Q: The target is barstar, a ribonuclease inhibitor, from Roseobacteraceae: MKSLRIDVSDCKYVDDVYGRLLAILDAPEWHGHNLDALWDSITSDINGLLPPYCIEVVGYKDVPEPVSALLSRIKAVFEEAQKDENIRVQLRFG

The starting binder is this nanobody: QVQLVESGGGLVQAGGSLRLSCAASGSPISNYEVGWYRQAPGKQRELVAAIFIKGRAIYADSVKGRFTLSRDNAKNTVYLQMNSLKPEDTAVYYCNVFYEGDYWGQGTQVTVSS

Predicted starting complex, target first:
């Protein structure tokens, strides 16, 4: 299983978080910065990073509220994909 | 710019139900990913549920199967139906749109007595 790490400690805006996440996923340039797009891409094998993998998010404790709120939603997306779609993708807070 | 107002909280016995409303003005609610969050005394704010622009909903494990999100575009409102409430669900509940800054309203208090 591939294990990858995203440091979000200097993220100020939600687009900073998407930029880092989509880079690690090796997502297509047309990938939207929204949860619908994230769901579609992690459940349909369109990203360069293919399951199985685990992404560890670090530096999240002191981020601005919009970033913190997004991280919670992103975590829930990965948890839902793992359970409902039987897809071996994990995201955890380190 | 969209503005959101939470309502529907109250005091309820364990096992009971409440329906929270997140009413939007200024813009169609359907343009936004809308999240419900809660914060209990002495705890950090946590995600409860979110509804995506296309209508898919996701839920925290602690509420899955008991809470249901829905969206009524004609009323410009997102609803959180809370069933089988537990004392652990006691918190202030907030709705928030994903892209609209740091503002969190006053929220709506939900208190579940044993």
């Amino acid at each position: 299983m591939k294990s990858l790490r995203i440091d979000v400690s200097d993220c100020k805006y939600v687009d900073d978080v998407y930029g880092r996440l989509l880079a690690i996923l090796d997502a297509p340039e047309w990938h939207g910065h929204n949860l619908d797009a994230l769901w579609d891409s992690i459940t349909s094998d369109i990203n360069g990073l293919l399951p199985p993998y685990c992404i560890e998010v670090v530096g999240y404790k002191d981020v601005p509220e919009p970033v913190s709120a997004l991280l919670s939603r992103i975590k829930a997306v990965f948890e839902e994909a793992q359970k409902d779609e039987n897809i071996r993708v994990q995201l955890r807070f380190g | 710019q969209v503005q959101l107002v939470e309502s529907g909280g109250g005091l309820v016995q364990a096992g009971g139900s409440l329906r929270l409303s997140c009413a939007a003005s200024g813009s169609p609610i359907s343009n936004y990913e809308v999240g419900w969050y809660r914060q209990a005394p002495g705890k950090q704010r946590e995600l409860v549920a979110a509804i995506f622009i296309k209508g898919r909903a996701i839920y925290a494990d602690s509420v899955k199967g008991r809470f249901t999100l829905s969206r009524d575009n004609a009323k410009n409102t997102v609803y959180l139906q809370m069933n089988s409430l537990k004392p652990e669900d006691t918190a202030v509940y907030y709705c928030n749109v994903f892209y609209e800054g740091d503002y969190w309203g006053q929220g709506t208090q939900v208190t579940v007595s044993s």

Which part of the target is in play?

A: The site is mostly helical. It includes target V14 and Y18, a patch of N34, L35, D36 and W39, and a stretch presenting E65, P66, A69, S72, R73, A76, V77, E79, E80 and K83. All structures and binding effects here come from prediction rather than measurement. Residues are numbered sequentially along each chain, not by an antibody scheme. Each variant is compared with the incumbent, the best design so far.

Q: What does G101→V do in the binder's CDR3?

A: It ranks worse than the start. Valine adds a branched side chain where glycine allows a flexible backbone, but neither design has a reliable placement on the target, so no contact explains the result.

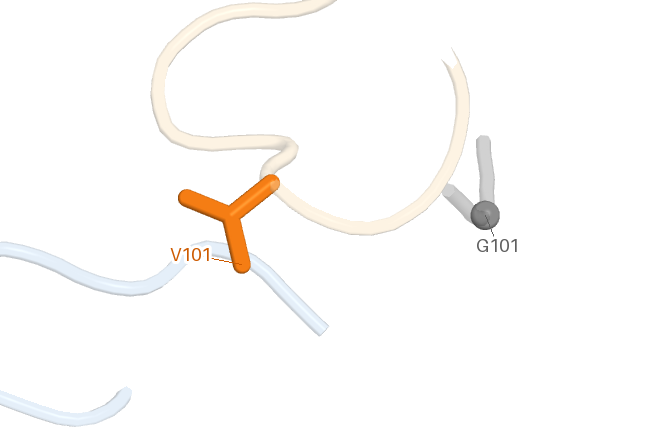
G101→V, with no target residue near enough to draw; close-ups show the old side chain in gray, the new in orange and target residues in blue. Here and below, any dashes link polar atoms that lie close in one sampled model; some don't hold up in repeat predictions, and the text doesn't count them.

Q: And E100→R, next door?

A: The predicted effect is negative. The swap reverses a CDR3 charge, but the binding arrangement is uncertain before and after.

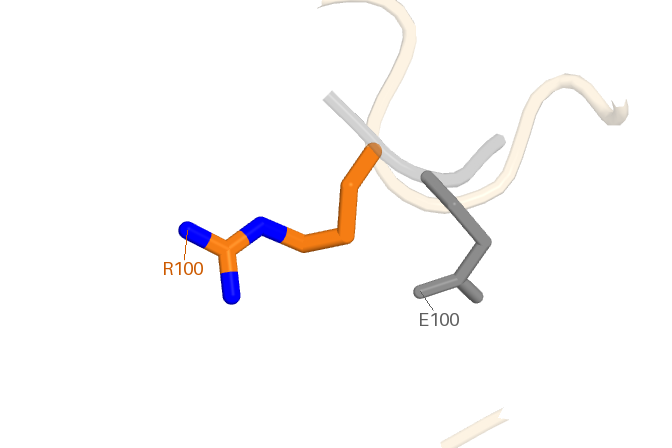
E100→R, with no target residue close enough to show.

Q: What about G35→Y + I53→H?

A: This variant ranks worse. It adds an aromatic ring in CDR1 and makes a hydrophobic CDR2 position more polar. The docking is still unresolved, and neither swap can be blamed individually.

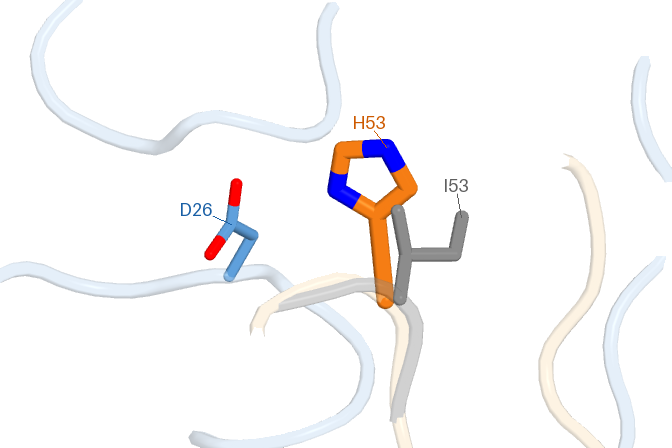
I53→H with target D26, the old binder overlaid on the new pose.

Q: How does F52→Y + I53→K fare in CDR2?

A: The pair is predicted to destabilize the complex. Adding a hydroxyl and a positive charge makes the loop less hydrophobic, but there are no trustworthy contacts to interpret.

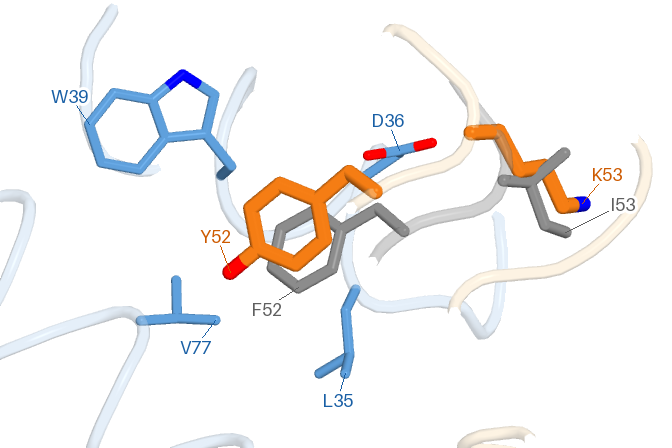
F52→Y + I53→K with target L35, D36, W39 and V77.

Q: What happens with E33→L in CDR1?

A: It ranks worse, so the start remains the incumbent. Trading a carboxylate for a hydrophobic side chain leaves the binder's position as doubtful as before.

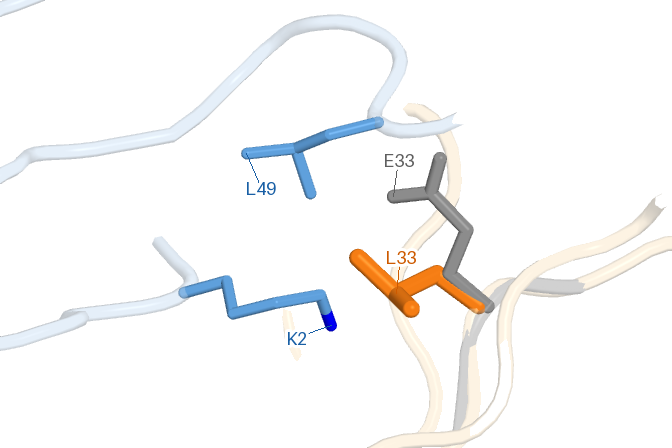
E33→L with target K2 and L49, the old binder overlaid on the new pose.

Q: And N96→Y in CDR3?

A: This swap ranks better and is carried forward. The binder now has a credible pose, with Y96 lying against target A69 and R73. A broad ring can cover alanine's methyl group and the hydrocarbon part of arginine better than a small amide can, which plausibly helps settle the interface.

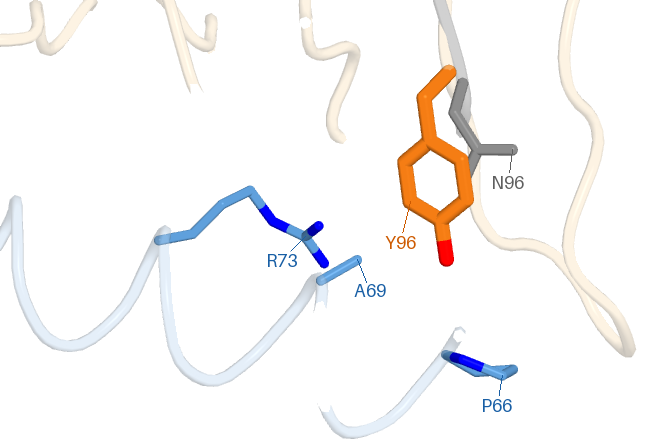
N96→Y with target P66, A69 and R73.

Q: With Y96 in place, what does D102→G do?

A: The predicted effect is strongly negative. In the incumbent, CDR3 residue D102 rests against target P66, though near the like charge of target E65. With glycine, the pose becomes unreliable. Lost packing or added loop flexibility may outweigh any relief from repulsion in this background.

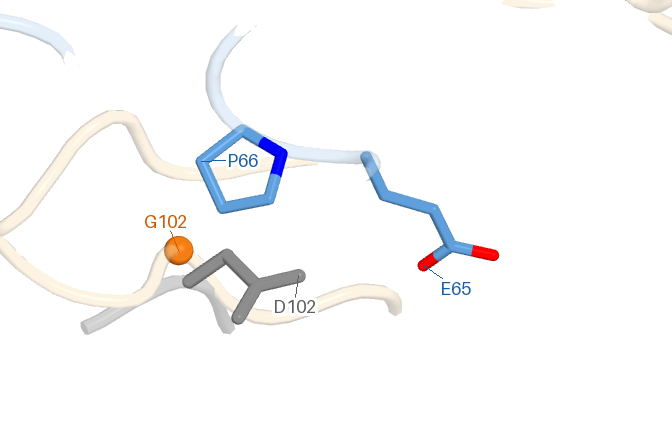
D102→G with target E65 and P66.

Q: What comes of Y59→K + Y96→R?

A: It ranks worse. In CDR2, Y59 has no lasting contact, whereas K59 makes a backbone hydrogen bond to target E80. Binder R96 exchanges tyrosine's packing on target A69 and R73 for a salt bridge with target E65.

Other contacts shift too. Binder I58 and F98 gain packing against target R73, and F98 also against A69. However, binder E33 loses its hydrogen bond to the backbone of target L35, and binder Y37 loses its packing and hydrogen bond with target A69. Those losses may outweigh the gains, though the two swaps cannot be separated here.

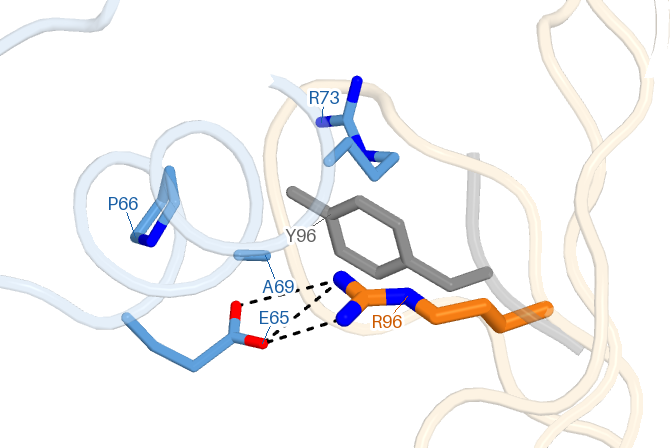
Y96→R with target E65, P66, A69 and R73.

Q: How does E33→L do on this incumbent?

A: It is predicted to destabilize the complex greatly. Binder E33 sits against target L35 and hydrogen-bonds to its backbone, despite the nearby negative charge of target D36. Leucine's side chain cannot make that bond, and the variant has no dependable pose. This suggests the polar contact is worth more than the repulsion costs.

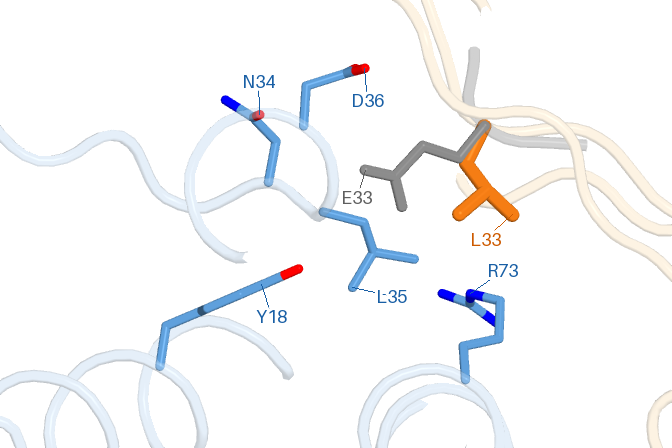
E33→L with target Y18, N34, L35, D36 and R73, the variant overlaid on the earlier design's pose.

Q: What about F98→E in CDR3?

A: The predicted effect is positive, and E98 joins Y96 in the incumbent. Binder F98 lies against target V14 and P66. Glutamate keeps the V14 contact, gives up P66 and forms a salt bridge with target R73, while binder I58 also comes to rest on R73. Pairing with that arginine's charge seems more useful here than the ring's extra nonpolar surface.

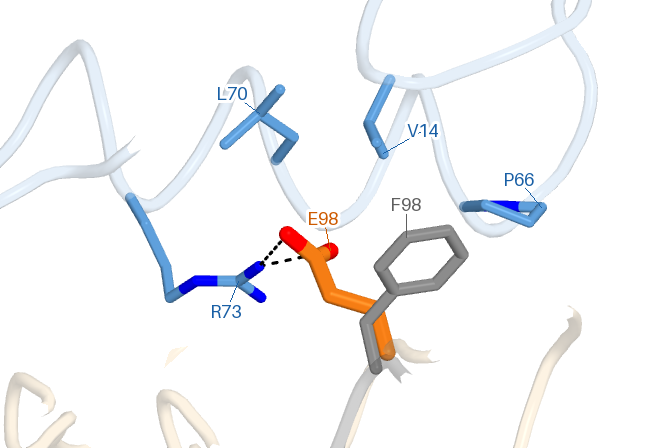
F98→E with target V14, P66, L70 and R73.

Q: And R56→Q + E100→R?

A: Together they rank far worse. In the incumbent, CDR2 residue R56 leans on target W39, while binder E100 has no consistent partner. The variant cannot be placed with confidence. Arginine often lies well against a tryptophan ring, but this pair does not show which swap is responsible.

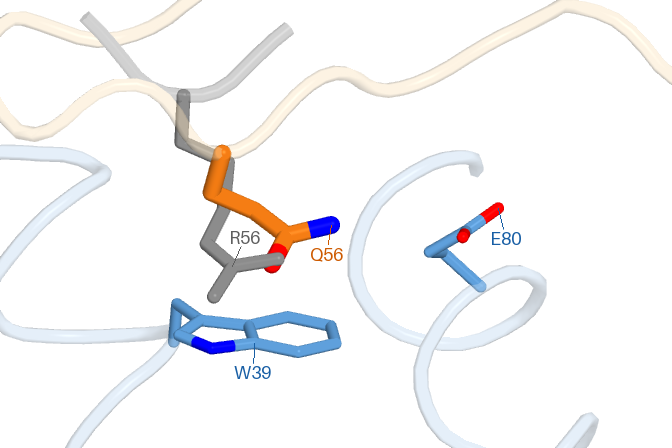
R56→Q with target W39 and E80.

Q: What does E100→R do alone on the same incumbent?

A: It ranks worse. Neither side chain holds a steady contact with the target, yet binder A50 loses its packing on target R73, and binder Y96 its packing on target A69. The cost may therefore be indirect, through a shift in how the binder sits.

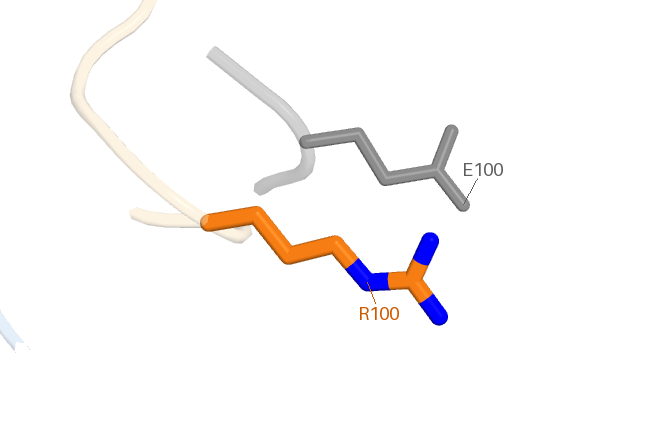
E100→R, the old binder overlaid on the new pose, with no target residue near enough to draw.

Q: How about G101→E?

A: Glutamate here is predicted to destabilize the complex. Neither residue engages the target steadily, so the contacts offer no explanation. Since valine also ranks worse at this position, the loop may favor glycine's backbone freedom.

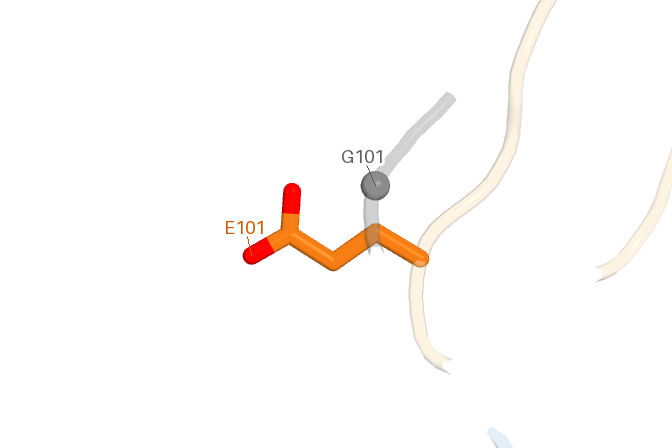
G101→E, with no target residue close enough to show.

Q: What is the effect of Y96→K?

A: It ranks far worse. Binder Y96 covers target A69 in the incumbent, and with lysine the docking becomes uncertain. A flexible, charged chain is probably a poor substitute for a flat ring over that small nonpolar residue.

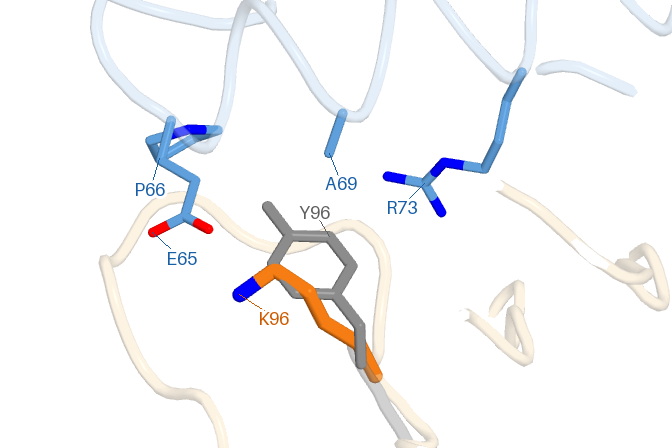
Y96→K with target E65, P66, A69 and R73.

Q: And E100→R + D102→G together?

A: The combination is predicted to stabilize the complex, and both swaps enter the incumbent. Binder position 100 has no stable contact before or after. Replacing binder D102 gives up packing on target P66 but removes a negative charge near target E65.

Relief of that repulsion may help, but it cannot be the whole explanation. E100→R alone ranks worse on the same incumbent, and D102→G alone ranks far worse in the earlier design containing F98. The benefit seems to depend on the surrounding loop sequence, and neither swap earns the credit by itself.

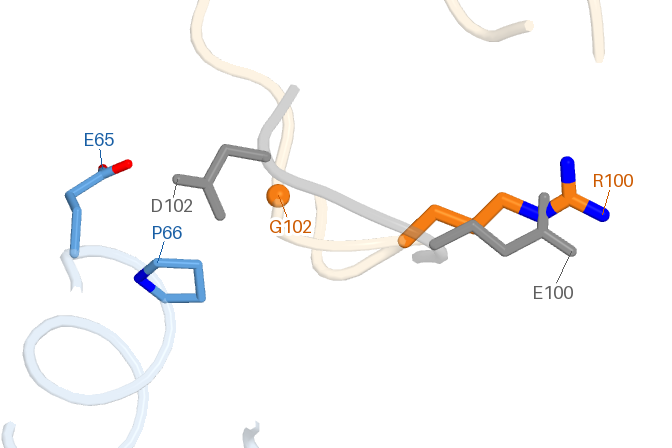
E100→R + D102→G with target E65 and P66.

Q: With both its neighbors changed, how does G101→E fare?

A: The predicted effect is again negative. Binder G101 now just grazes target P66, and glutamate finds no lasting partner. So faint a contact explains little, though a preference for glycine in the loop still fits.

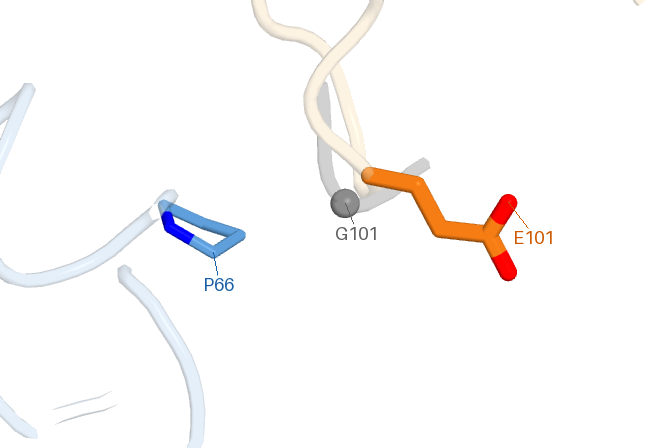
G101→E with target P66.

Q: What does R56→Q do by itself?

A: It ranks about the same, and the incumbent keeps R56. Glutamine lies against target W39 as arginine does, and binder F52 gains a contact with W39 as well. In this background, position 56 does not appear to need a positive charge.

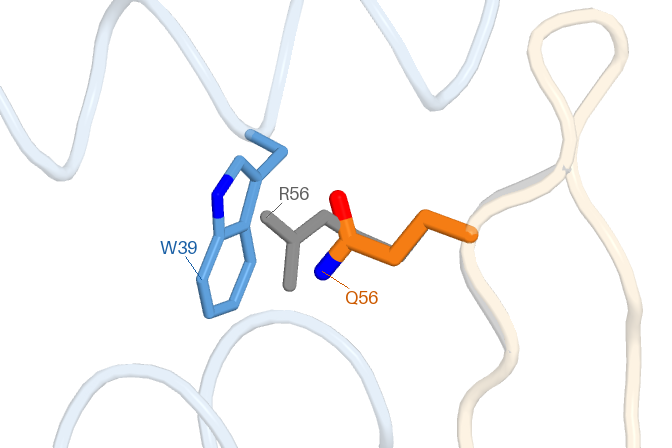
R56→Q with target W39.

Q: And Y96→R by itself?

A: The predicted effect is strongly negative. Binder Y96 contacts target A69 and R73. Arginine keeps the A69 contact and gains a salt bridge with target E65, but it brings a positive charge close to target R73, and binder Y37 loses its hydrogen bond to target S72. Together with the lysine result, this suggests that a cation here cannot replace the ring's packing, even when it finds an acidic partner.

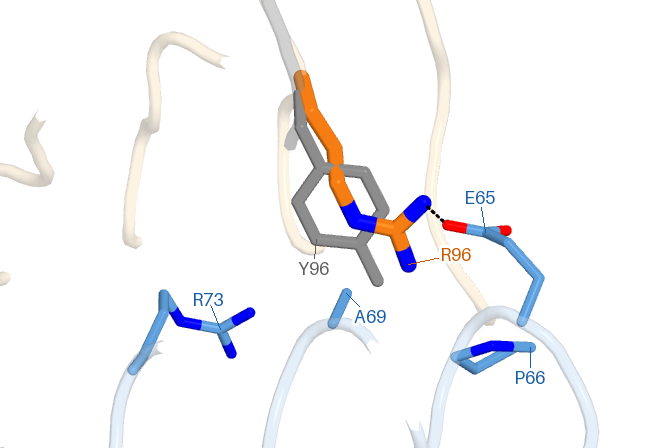
Y96→R with target E65, P66, A69 and R73.

Q: Which design is best overall?

A: The one carrying N96→Y + F98→E + E100→R + D102→G. It ranks far better than the start, and its predicted interface is moderately confident. Its sequence is: QVQLVESGGGLVQAGGSLRLSCAASGSPISNYEVGWYRQAPGKQRELVAAIFIKGRAIYADSVKGRFTLSRDNAKNTVYLQMNSLKPEDTAVYYCYVEYRGGYWGQGTQVTVSS

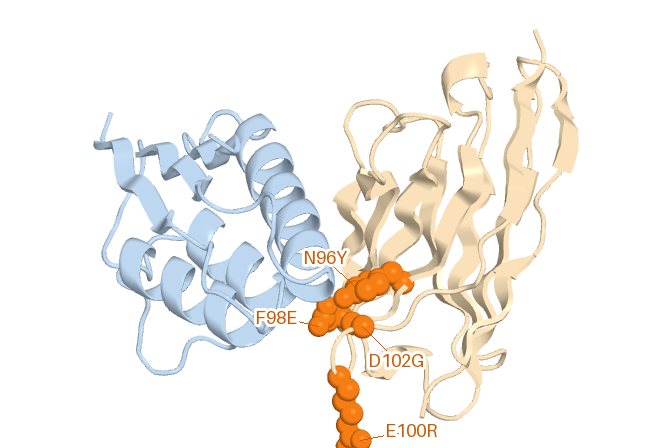
The whole final complex, with the target in pale blue, the binder in pale orange and the side chains that differ from the start as orange spheres.

Q: So what does this target want from a binder?

A: The predictions favor surrounding target R73 with packing surfaces and negative charge. That means an aromatic ring at binder position 96, over target A69 and R73, and glutamate at binder position 98 for a salt bridge. Binder E33 also pairs with R73 in the final model, while hydrogen-bonding to the backbone of target L35.

Other modelled contacts broaden the interface, though no single swap tests them. In the binder's framework, Y37 hydrogen-bonds to target A69, S72 and R73, L47 lies against S72 and R73, and W104 hydrogen-bonds to E65. Binder D61 and K64 form salt bridges with target K83 and E80, respectively. In CDR2, F52 covers target L35, D36 and V77, while binder I53 and K54 make backbone hydrogen bonds to target D36.

At binder position 56, either arginine or glutamine suits target W39. In CDR3, the predictions favor keeping G101 and taking R100 and G102 together, although these form no steady contacts in the final model. They disfavor leucine at binder position 33, lysine or arginine at 96, valine or glutamate at 101, and either half of the R100 and G102 pair alone in the backgrounds tried.